# A nanobody interface with an ArsR/SmtB family transcription factor

The target is a metalloregulator ArsR/SmtB family transcription factor from Actinomadura.

Target sequence: MPDQAASSSRPEPDLGCGAAVEPPSEKLREFLKGLASEQRQQMLELFAGGVELTVGTVAERLGIGQSNASQQLALLRRGGLLTSRKDGKQVRYRVDTPAVERSLTELQNYLRTCCPPTKGDAAGA

Starting nanobody, numbered sequentially along the chain: QVQLVESGGGLVQAGDSLRLSCAASGRDFRLYPMGWFRQALGKEREFVAVIFVSGSITYYTDSVKGRFTISRDNAKNTVYLQMNSLKPEDTAVYYCARVRLDDGFTHTSGGFEAYWGQGTQVTVSS

Predicted starting complex, target first:
């Protein structure tokens, strides 16, 4: 039976993010990159409730330099977590709720395809 | 709609401590900053403290820094205000609030929207 074991065509490779899994979109990857920082996670909390903030206010509230705040906010915008608009000389940011919702949906679909729930894990079904 | 119920107020002497609690209904509690405000007789309501969603970001008005601590328990939908070294000038009705903190907010000025509780009276005698 070594040939059958050597073939190793068990369903586990298919469940382990194998066949049929689409790679994450560029947009989803940028979303994940945007979130992959403790500082940017704290920065996102400032926007809770859907408020719009300038770069200066973000910098002040976190106690960081304006250049640093501007760079981090741009990373969050590139990741689709924030959107911005010009307001005179200032740039104002707010959460891009539709883009976040799309990214969360894509992430959930990717993970469920790659790592589907086991039989016991869906007990609330 | 959110409902906020404050408790823990009372009559104490200067130097004493009190802990205020605010029970919130609804799932929105975990999505918003929460704050404490106070209003002394004949005065405008003023900002005391705010805590952001995870609890990692807090702000205090200058007169309470080092004496008051805001905290939240997201599992219990509750926000707290630990008030130490109380002074007569801390006498006020204390209000819990779910808040949105826009650009205009500083710890001493407006720039927010809030949903308020009923308030709890704190009286500090000399």
């Amino acid at each position: 039976m070594p040939d059958q074991a050597a073939s190793s065509s068990r369903p586990e490779p298919d469940l382990g993010c194998g066949a049929a899994v689409e790679p994450p979109s560029e947009k989803l990857r940028e979303f994940l990159k945007g979130l992959a920082s403790e500082q940017r996670q704290q920065m996102l909390e400032l926007f809770a409730g859907g408020v719009e903030l300038t770069v200066g206010t973000v910098a002040e509230r976190l106690g960081i330099g304006q250049s640093n705040a501007s760079q981090q906010l741009a990373l969050l915008r590139r990741g689709g977590l924030l959107t911005s608009r010009k307001d005179g000389k200032q740039v104002r940011y707010r959460v891009d709720t539709p883009a976040v919702e799309r990214s969360l949906t894509e992430l959930q679909n990717y993970l469920r395809t790659c790592c589907p729930p086991t039989k016991g894990d869906a007990a609330g079904a | 709609q959110v409902q906020l119920v404050e408790s823990g107020g009372g009559l104490v002497q200067a130097g004493d401590s009190l802990r205020l609690s605010c029970a919130a209904s609804g799932r929105d509690f975990r999505l918003y900053p929460m704050g404490w405000f106070r209003q002394a007789l004949g005065k405008e309501r003023e900002f005391v403290a705010v805590i952001f969603v995870s609890g990692s970001i807090t702000y205090y008005t200058d007169s309470v820094k080092g004496r008051f601590t805001i905290s939240r328990d997201n599992a219990k939908n509750t926000v707290y205000l630990q008030m130490n070294s109380l002074k007569p000038e801390d006498t006020a009705v204390y209000y819990c609030a779910r808040v949105r903190l826009d650009d205009g907010f500083t710890h001493t000025s407006g720039g927010f929207e809030a949903y308020w509780g009923q308030g709890t009276q704190v009286t500090v005698s000399s």

Every structure and binding effect described here comes from computation, not experiment.

## The CDR2 and CDR3 loops

The first round makes I57E+L101Y in the binder. In CDR2, I57 rests against target Q42; in CDR3, the L101 backbone hydrogen-bonds to target R61. The predicted binding outlook is strongly negative. The variant cannot be placed reliably on the target, so contacts offer no explanation, and the starting design remains the incumbent.

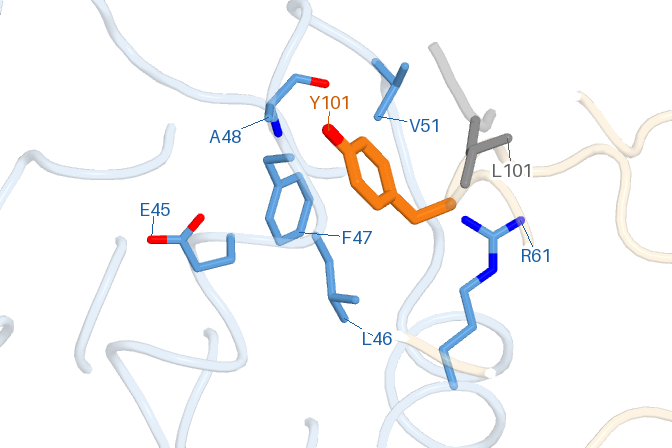
L101Y near target E45, L46 and R61, with the old side chain gray, the new one orange and target residues blue. Here and below, any dashes link polar atoms that lie close in one sampled model; some don't hold up in repeat predictions, and the text doesn't count them.

Next comes I57L+D102G, replacing the same isoleucine and an aspartate that touches target V51 and bonds to R61 through its backbone. Predicted affinity improves, and this variant becomes the incumbent. L57 retains Q42 and also reaches target L46 and L62, while G102 gives up V51 but keeps the backbone bond. Leucine's shape plausibly suits this hydrophobic patch, although the glycine may share the credit.

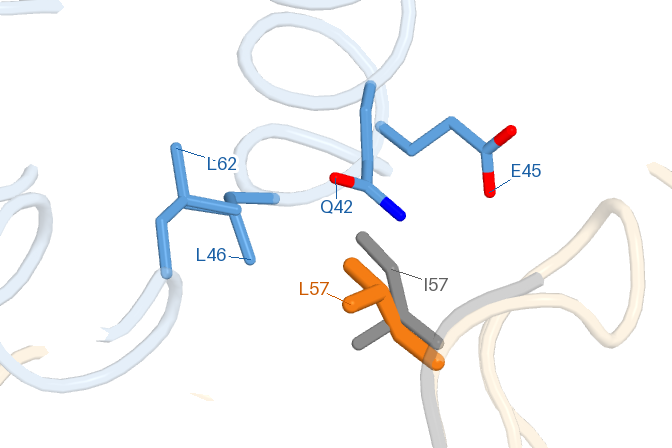
I57L with target Q42, E45, L46 and L62.

F52S+F105S exchanges two binder rings: F52 lies against target E45 and L46, and F105 grazes R61. The modelled grip loosens sharply, and the pair is dropped. No dependable binding arrangement emerges. Serine would leave the L46 surface poorly covered, but that is an inference from the incumbent's structure.

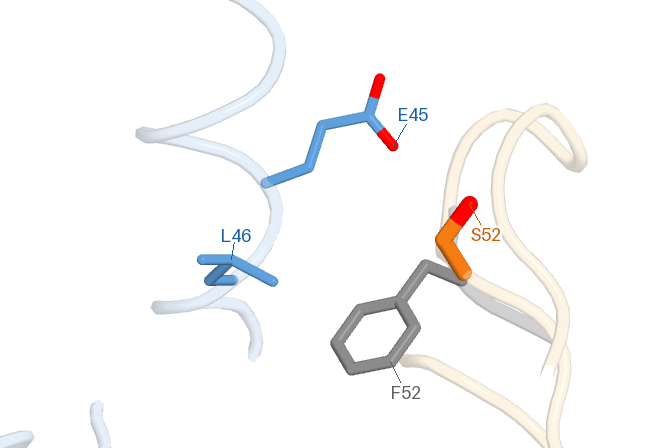
F52S beside target E45 and L46, with the variant laid onto the earlier design's pose.

In V53L+D103E, binder V53 starts against target E45. Binder D103 touches target L53 and T54, hydrogen-bonds to the T54 backbone and to T57, and forms a salt bridge with R92. The computed outlook is positive, and both mutations are carried forward. Binder L53 adds a backbone bond to E45 and contact with A48. E103 loses the salt bridge but keeps the hydrogen bonds and adds one to the T54 side chain. Elsewhere, binder S56 gains a bond to Q42, and binder R100 loses one to the G50 backbone. The extra reach of either new side chain may explain the gain.

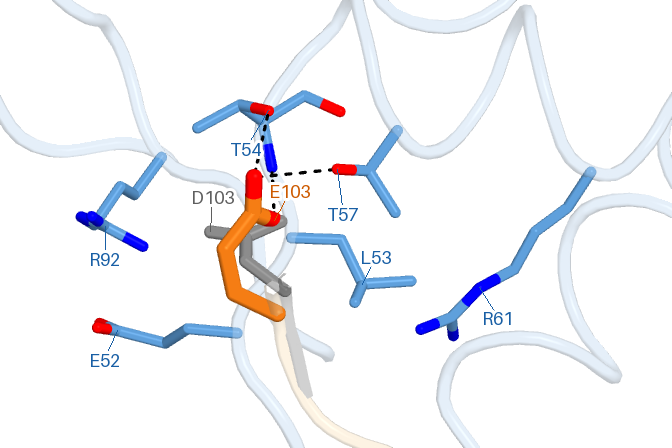
D103E among target L53, T54, T57 and R92.

D28T+T106P alters binder positions in CDR1 and CDR3 that have no lasting contact with the target. Affinity is expected to rise, making this the new incumbent. Neither new residue settles on the target, but the binder's F105 backbone now bonds to R61. Proline may restrict CDR3 to a useful conformation, though its effect is not separated from that of T28.

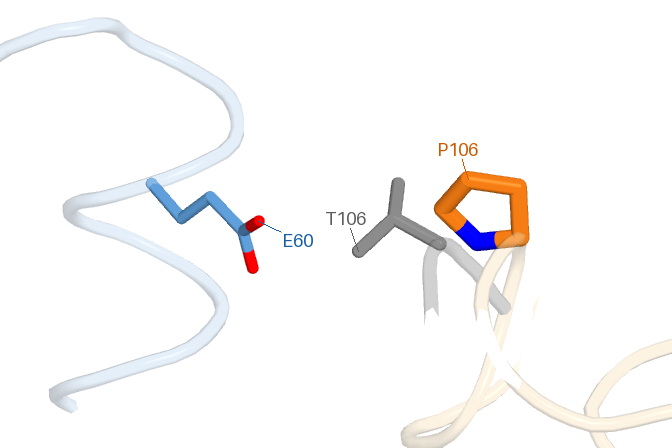
T106P near target E60.

## CDR2 and the target's helical surface

The following round, F52V+Y59L, replaces the binder ring over target E45 and L46 and a tyrosine that leans on target R61 and bonds to its backbone. The predicted grip loosens greatly, so the incumbent stands. V52 no longer reaches L46, and L59, lacking a hydroxyl, only brushes R61. Binder L53 also loses its packing, and S56 its bond to Q42, suggesting that the smaller side chains unsettle the whole loop.

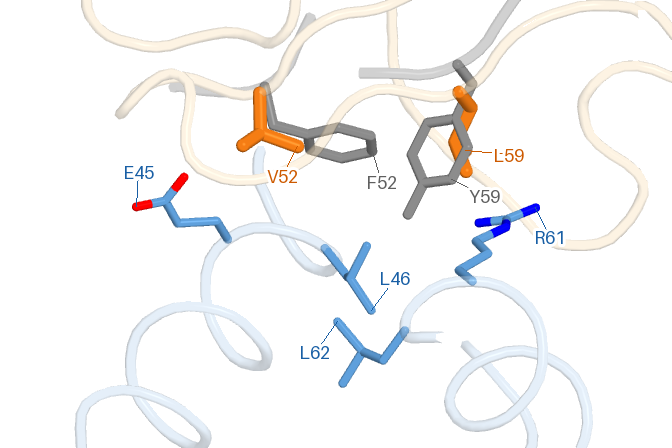
F52V+Y59L with target E45, L46, R61 and L62.

L53V+P106T restores two starting residues. Binder L53 bonds to target E45 through its backbone and covers E45 and A48, whereas P106 makes no sustained contact. The modelled outlook is strongly negative, and the reversions are discarded. V53 scarcely meets either target residue, and the bond from binder F105 to R61 disappears. This supports a role for leucine, proline or both.

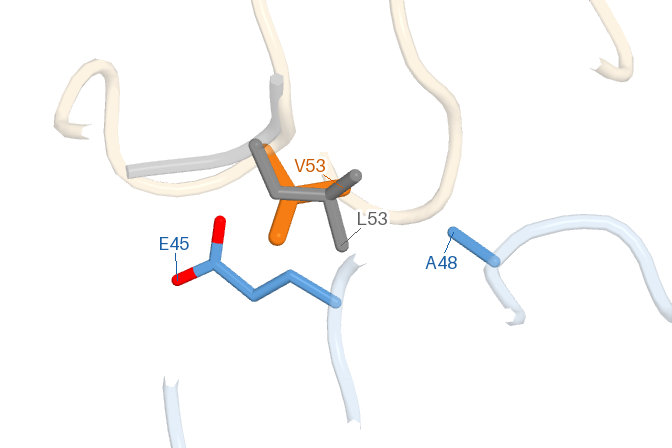
L53V beside target E45 and A48.

F52M+L53F changes the adjacent binder residues that together cover target E45, L46 and A48. Predicted affinity declines, leaving the incumbent in place. Both replacements keep their packing partners, and binder F105 and H107 gain packing against R61 and E60, respectively. However, position 53 loses its backbone bond and binder L57 leaves L46. Hydrophobic bulk alone seems insufficient without the matching shape.

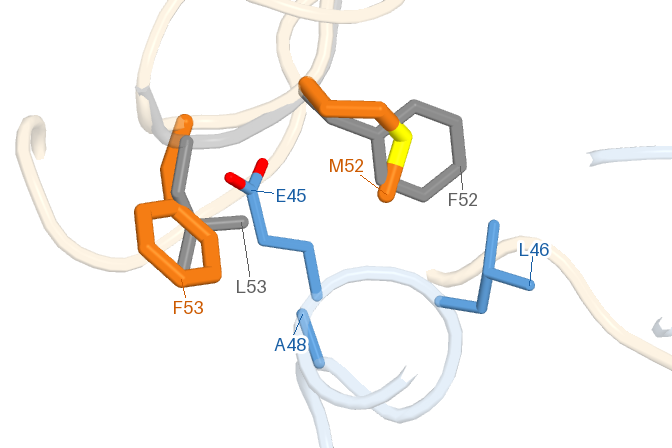
F52M+L53F with target E45, L46 and A48.

## The CDR3 contacts and their neighbours

In G102Q+E103Y, the binder's outgoing glycine bonds to target R61 through its backbone, and the glutamate bonds to target T54 and T57. The computed grip weakens sharply, and neither mutation is kept. The variant has no trustworthy placement. Replacing a carboxylate with a bulky ring could disrupt the threonine bonds, but the structure cannot establish this.

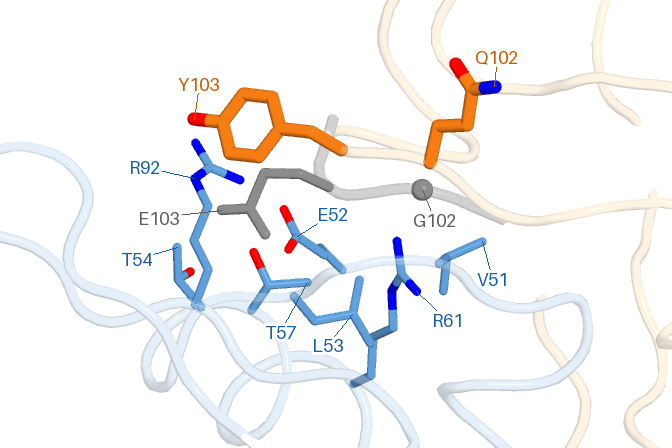
G102Q+E103Y near target T54, T57 and R61, with the variant laid onto the earlier design's pose.

L53F+L57Y substitutes both CDR2 leucines, the first lying on target E45 and A48, the second on Q42, L46 and L62. The predicted outlook is strongly negative, and the leucines stay. F53 retains only packing with E45, Y57 turns to R61, and binder S56 touches Q42 without its hydrogen bond. The rings probably fit poorly where leucine sits, and new packing between binder H107 and E60 does not compensate.

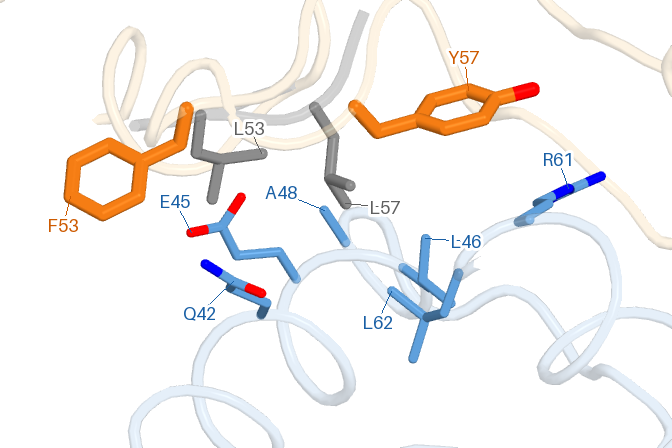
L53F+L57Y with target Q42, E45, L46, A48, R61 and L62.

## The glycine loop and the surface around E45

P33A+R100N concerns binder P33, which touches target A48, and R100, which lies along G49 and V51 and bonds to the G49 backbone. Expected affinity declines, and the pair is set aside. A33 loses its contact, N100 only touches G49, and binder Y32 also leaves G49. The smaller residues seem unable to span the gap to this target loop.

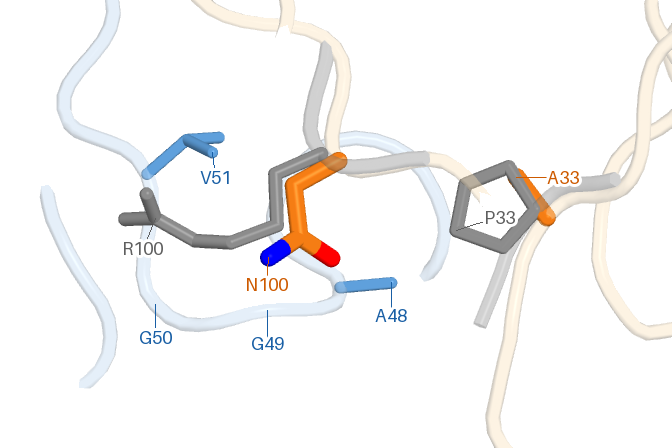
P33A+R100N beside target A48, G49, G50 and V51.

S54T+L57E replaces a binder serine that bonds to target E45 through both backbone and side chain, and the leucine over Q42, L46 and L62. The modelled grip loosens greatly, so the incumbent is retained. Binder T54 keeps only the side-chain bond, with some packing, and E57 merely skims R61 and L62. Binder L53 loses its hold on E45, and S56 its bond to Q42. A carboxylate is probably ill suited to the leucine patch, and threonine's branch may displace the loop.

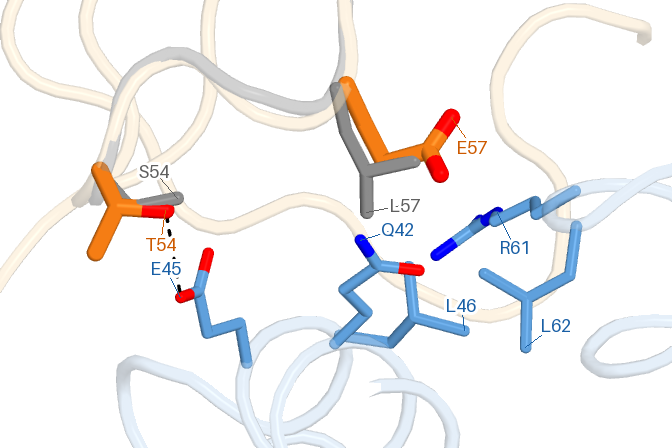
S54T+L57E with target Q42, E45, L46, R61 and L62.

R100K+F105Y makes conservative changes to the binder arginine on target G49 and V51 and the phenylalanine whose backbone bonds to R61. The computed outlook is negative, and neither is adopted. K100 touches G49 but loses the hydrogen bond and V51. Y105 has no lasting contact, and binder Y32 leaves G49, although L101 gains packing on R61. Since lysine and asparagine lose the same contacts, arginine's long reach and flat guanidinium group may matter more than charge alone.

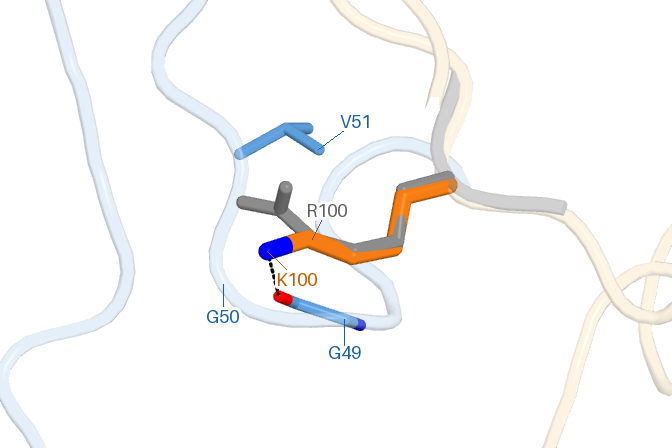
R100K with target G49, G50 and V51.

L53V+S54V changes the two binder residues that hydrogen-bond to target E45. Predicted affinity falls steeply, and the incumbent stays. V53 again makes only glancing contact, while V54 touches E45 and keeps its backbone bond but has no hydroxyl to offer. Binder S56 loses its bond to Q42, though H107 packs against E60. Both lost reach and lost polarity plausibly contribute.

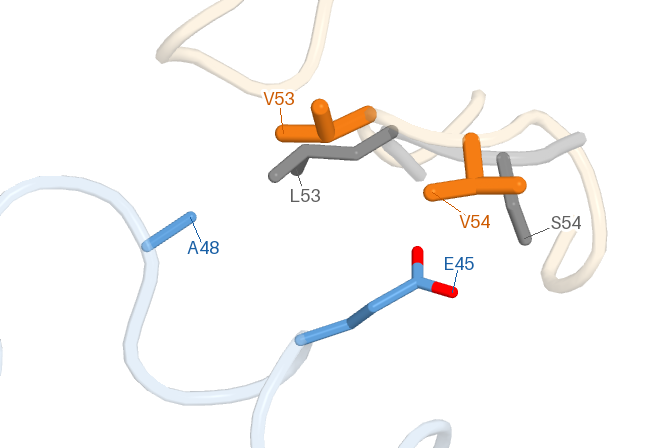
L53V+S54V beside target E45 and A48.

## The contacts with A48, L46 and R61

P33Q+Y59T replaces the binder proline on target A48 and the tyrosine on R61. The expected grip slackens greatly, and the pair is rejected. Q33 only grazes E45, L46 and A48, and T59 has no stable partner. Binder Y32 leaves G49 and L57 leaves Q42, while H107 again packs against E60. Threonine carries a hydroxyl but probably cannot deliver it as far as tyrosine does.

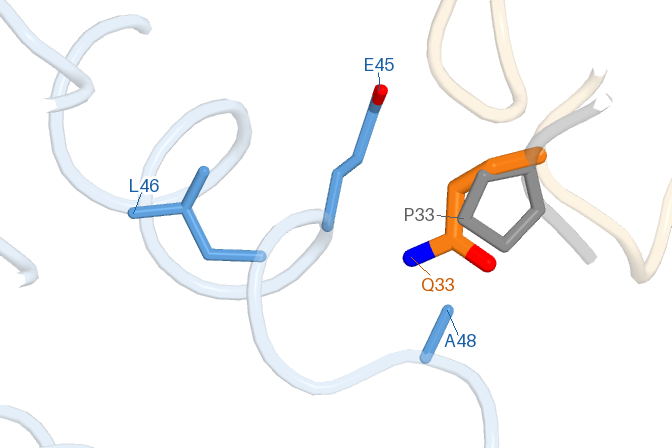
P33Q near target E45, L46 and A48.

F52L+Y59E revisits the binder rings on target E45 and L46 and on R61. The predicted outlook is negative, and the incumbent is unchanged. L52 preserves both contacts, but E59 finds no steady partner despite the charge of R61. Binder L101 gains L46 and E103 forms a salt bridge with R92, while P33 loses A48 and both S56 and L57 lose their interactions with Q42. Leucine and methionine, which still reach L46, accompany milder losses than valine or serine, suggesting that hydrophobic reach matters at position 52.

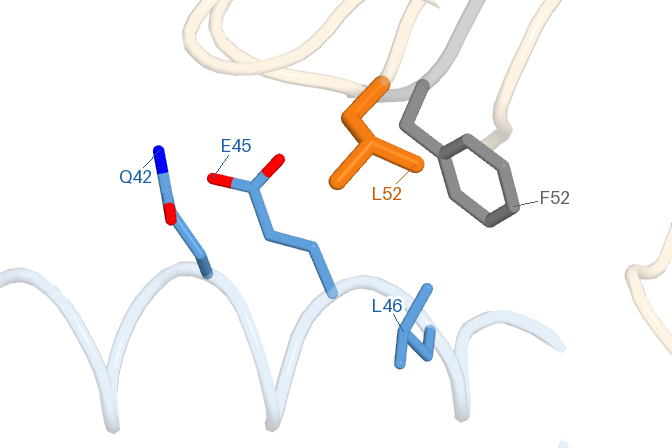
F52L with target Q42, E45 and L46.

S54T+L101R changes the binder serine bonded to target E45 and the leucine whose backbone bonds to R61. Computed affinity drops sharply, and the mutations are not kept. No reliable complex is obtained, so the cause is uncertain. As with tyrosine, a larger side chain at 101 may crowd the interface, and arginine might also repel R61.

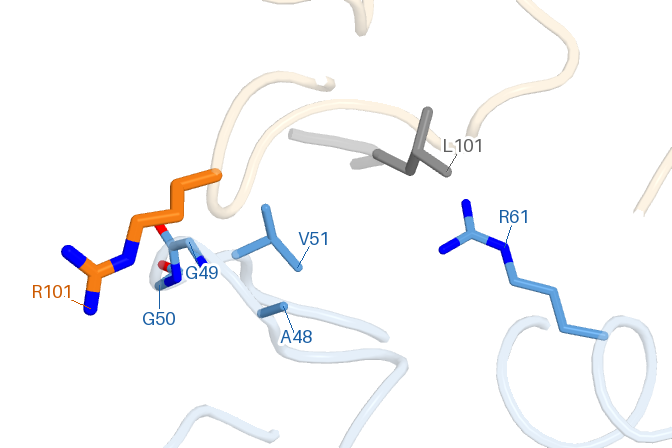
S54T's partner mutation L101R near target V51 and R61, with the variant laid onto the earlier design's pose.

## The assembled interface

The best design carries D28T+V53L+I57L+D102G+D103E+T106P. It is predicted to bind far better than the start, with a confidently modelled interface.

Final sequence: QVQLVESGGGLVQAGDSLRLSCAASGRTFRLYPMGWFRQALGKEREFVAVIFLSGSLTYYTDSVKGRFTISRDNAKNTVYLQMNSLKPEDTAVYYCARVRLGEGFPHTSGGFEAYWGQGTQVTVSS

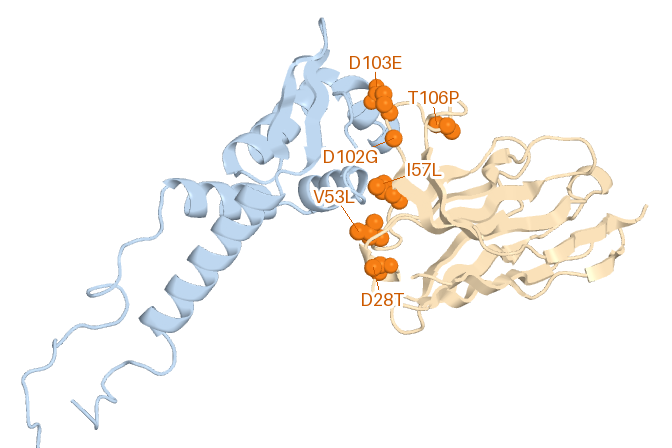
The final complex, with the target pale blue, the binder pale orange and side chains that differ from the start shown as orange spheres.

Against the target's Q42, E45, L46 and L62, the predictions favor a closely fitted CDR2: phenylalanine at 52, leucines at 53 and 57, and small hydroxyl side chains at 54 and 56 to bond with E45 and Q42. The target's loop from A48 to V51 suits binder Y32, P33 and a long hydrogen-bond donor, R100. Target R61 is held by binder Y59 and the backbones of L101, G102 and F105, possibly aided by P106. Binder E103 offers a carboxylate to target T54 and T57, and H107 bonds to E60.

Because mutations come in pairs, individual preferences remain inferences. The predictions disfavor shortening binder positions 52, 53, 59 or 100, placing rings at 53 or 57, putting an acid at 57, branching at 54, replacing P33, and adding bulk from 101 to 103. They favor hydrophobic side chains that match the surface while leaving the backbone hydrogen bonds to E45 and R61 intact.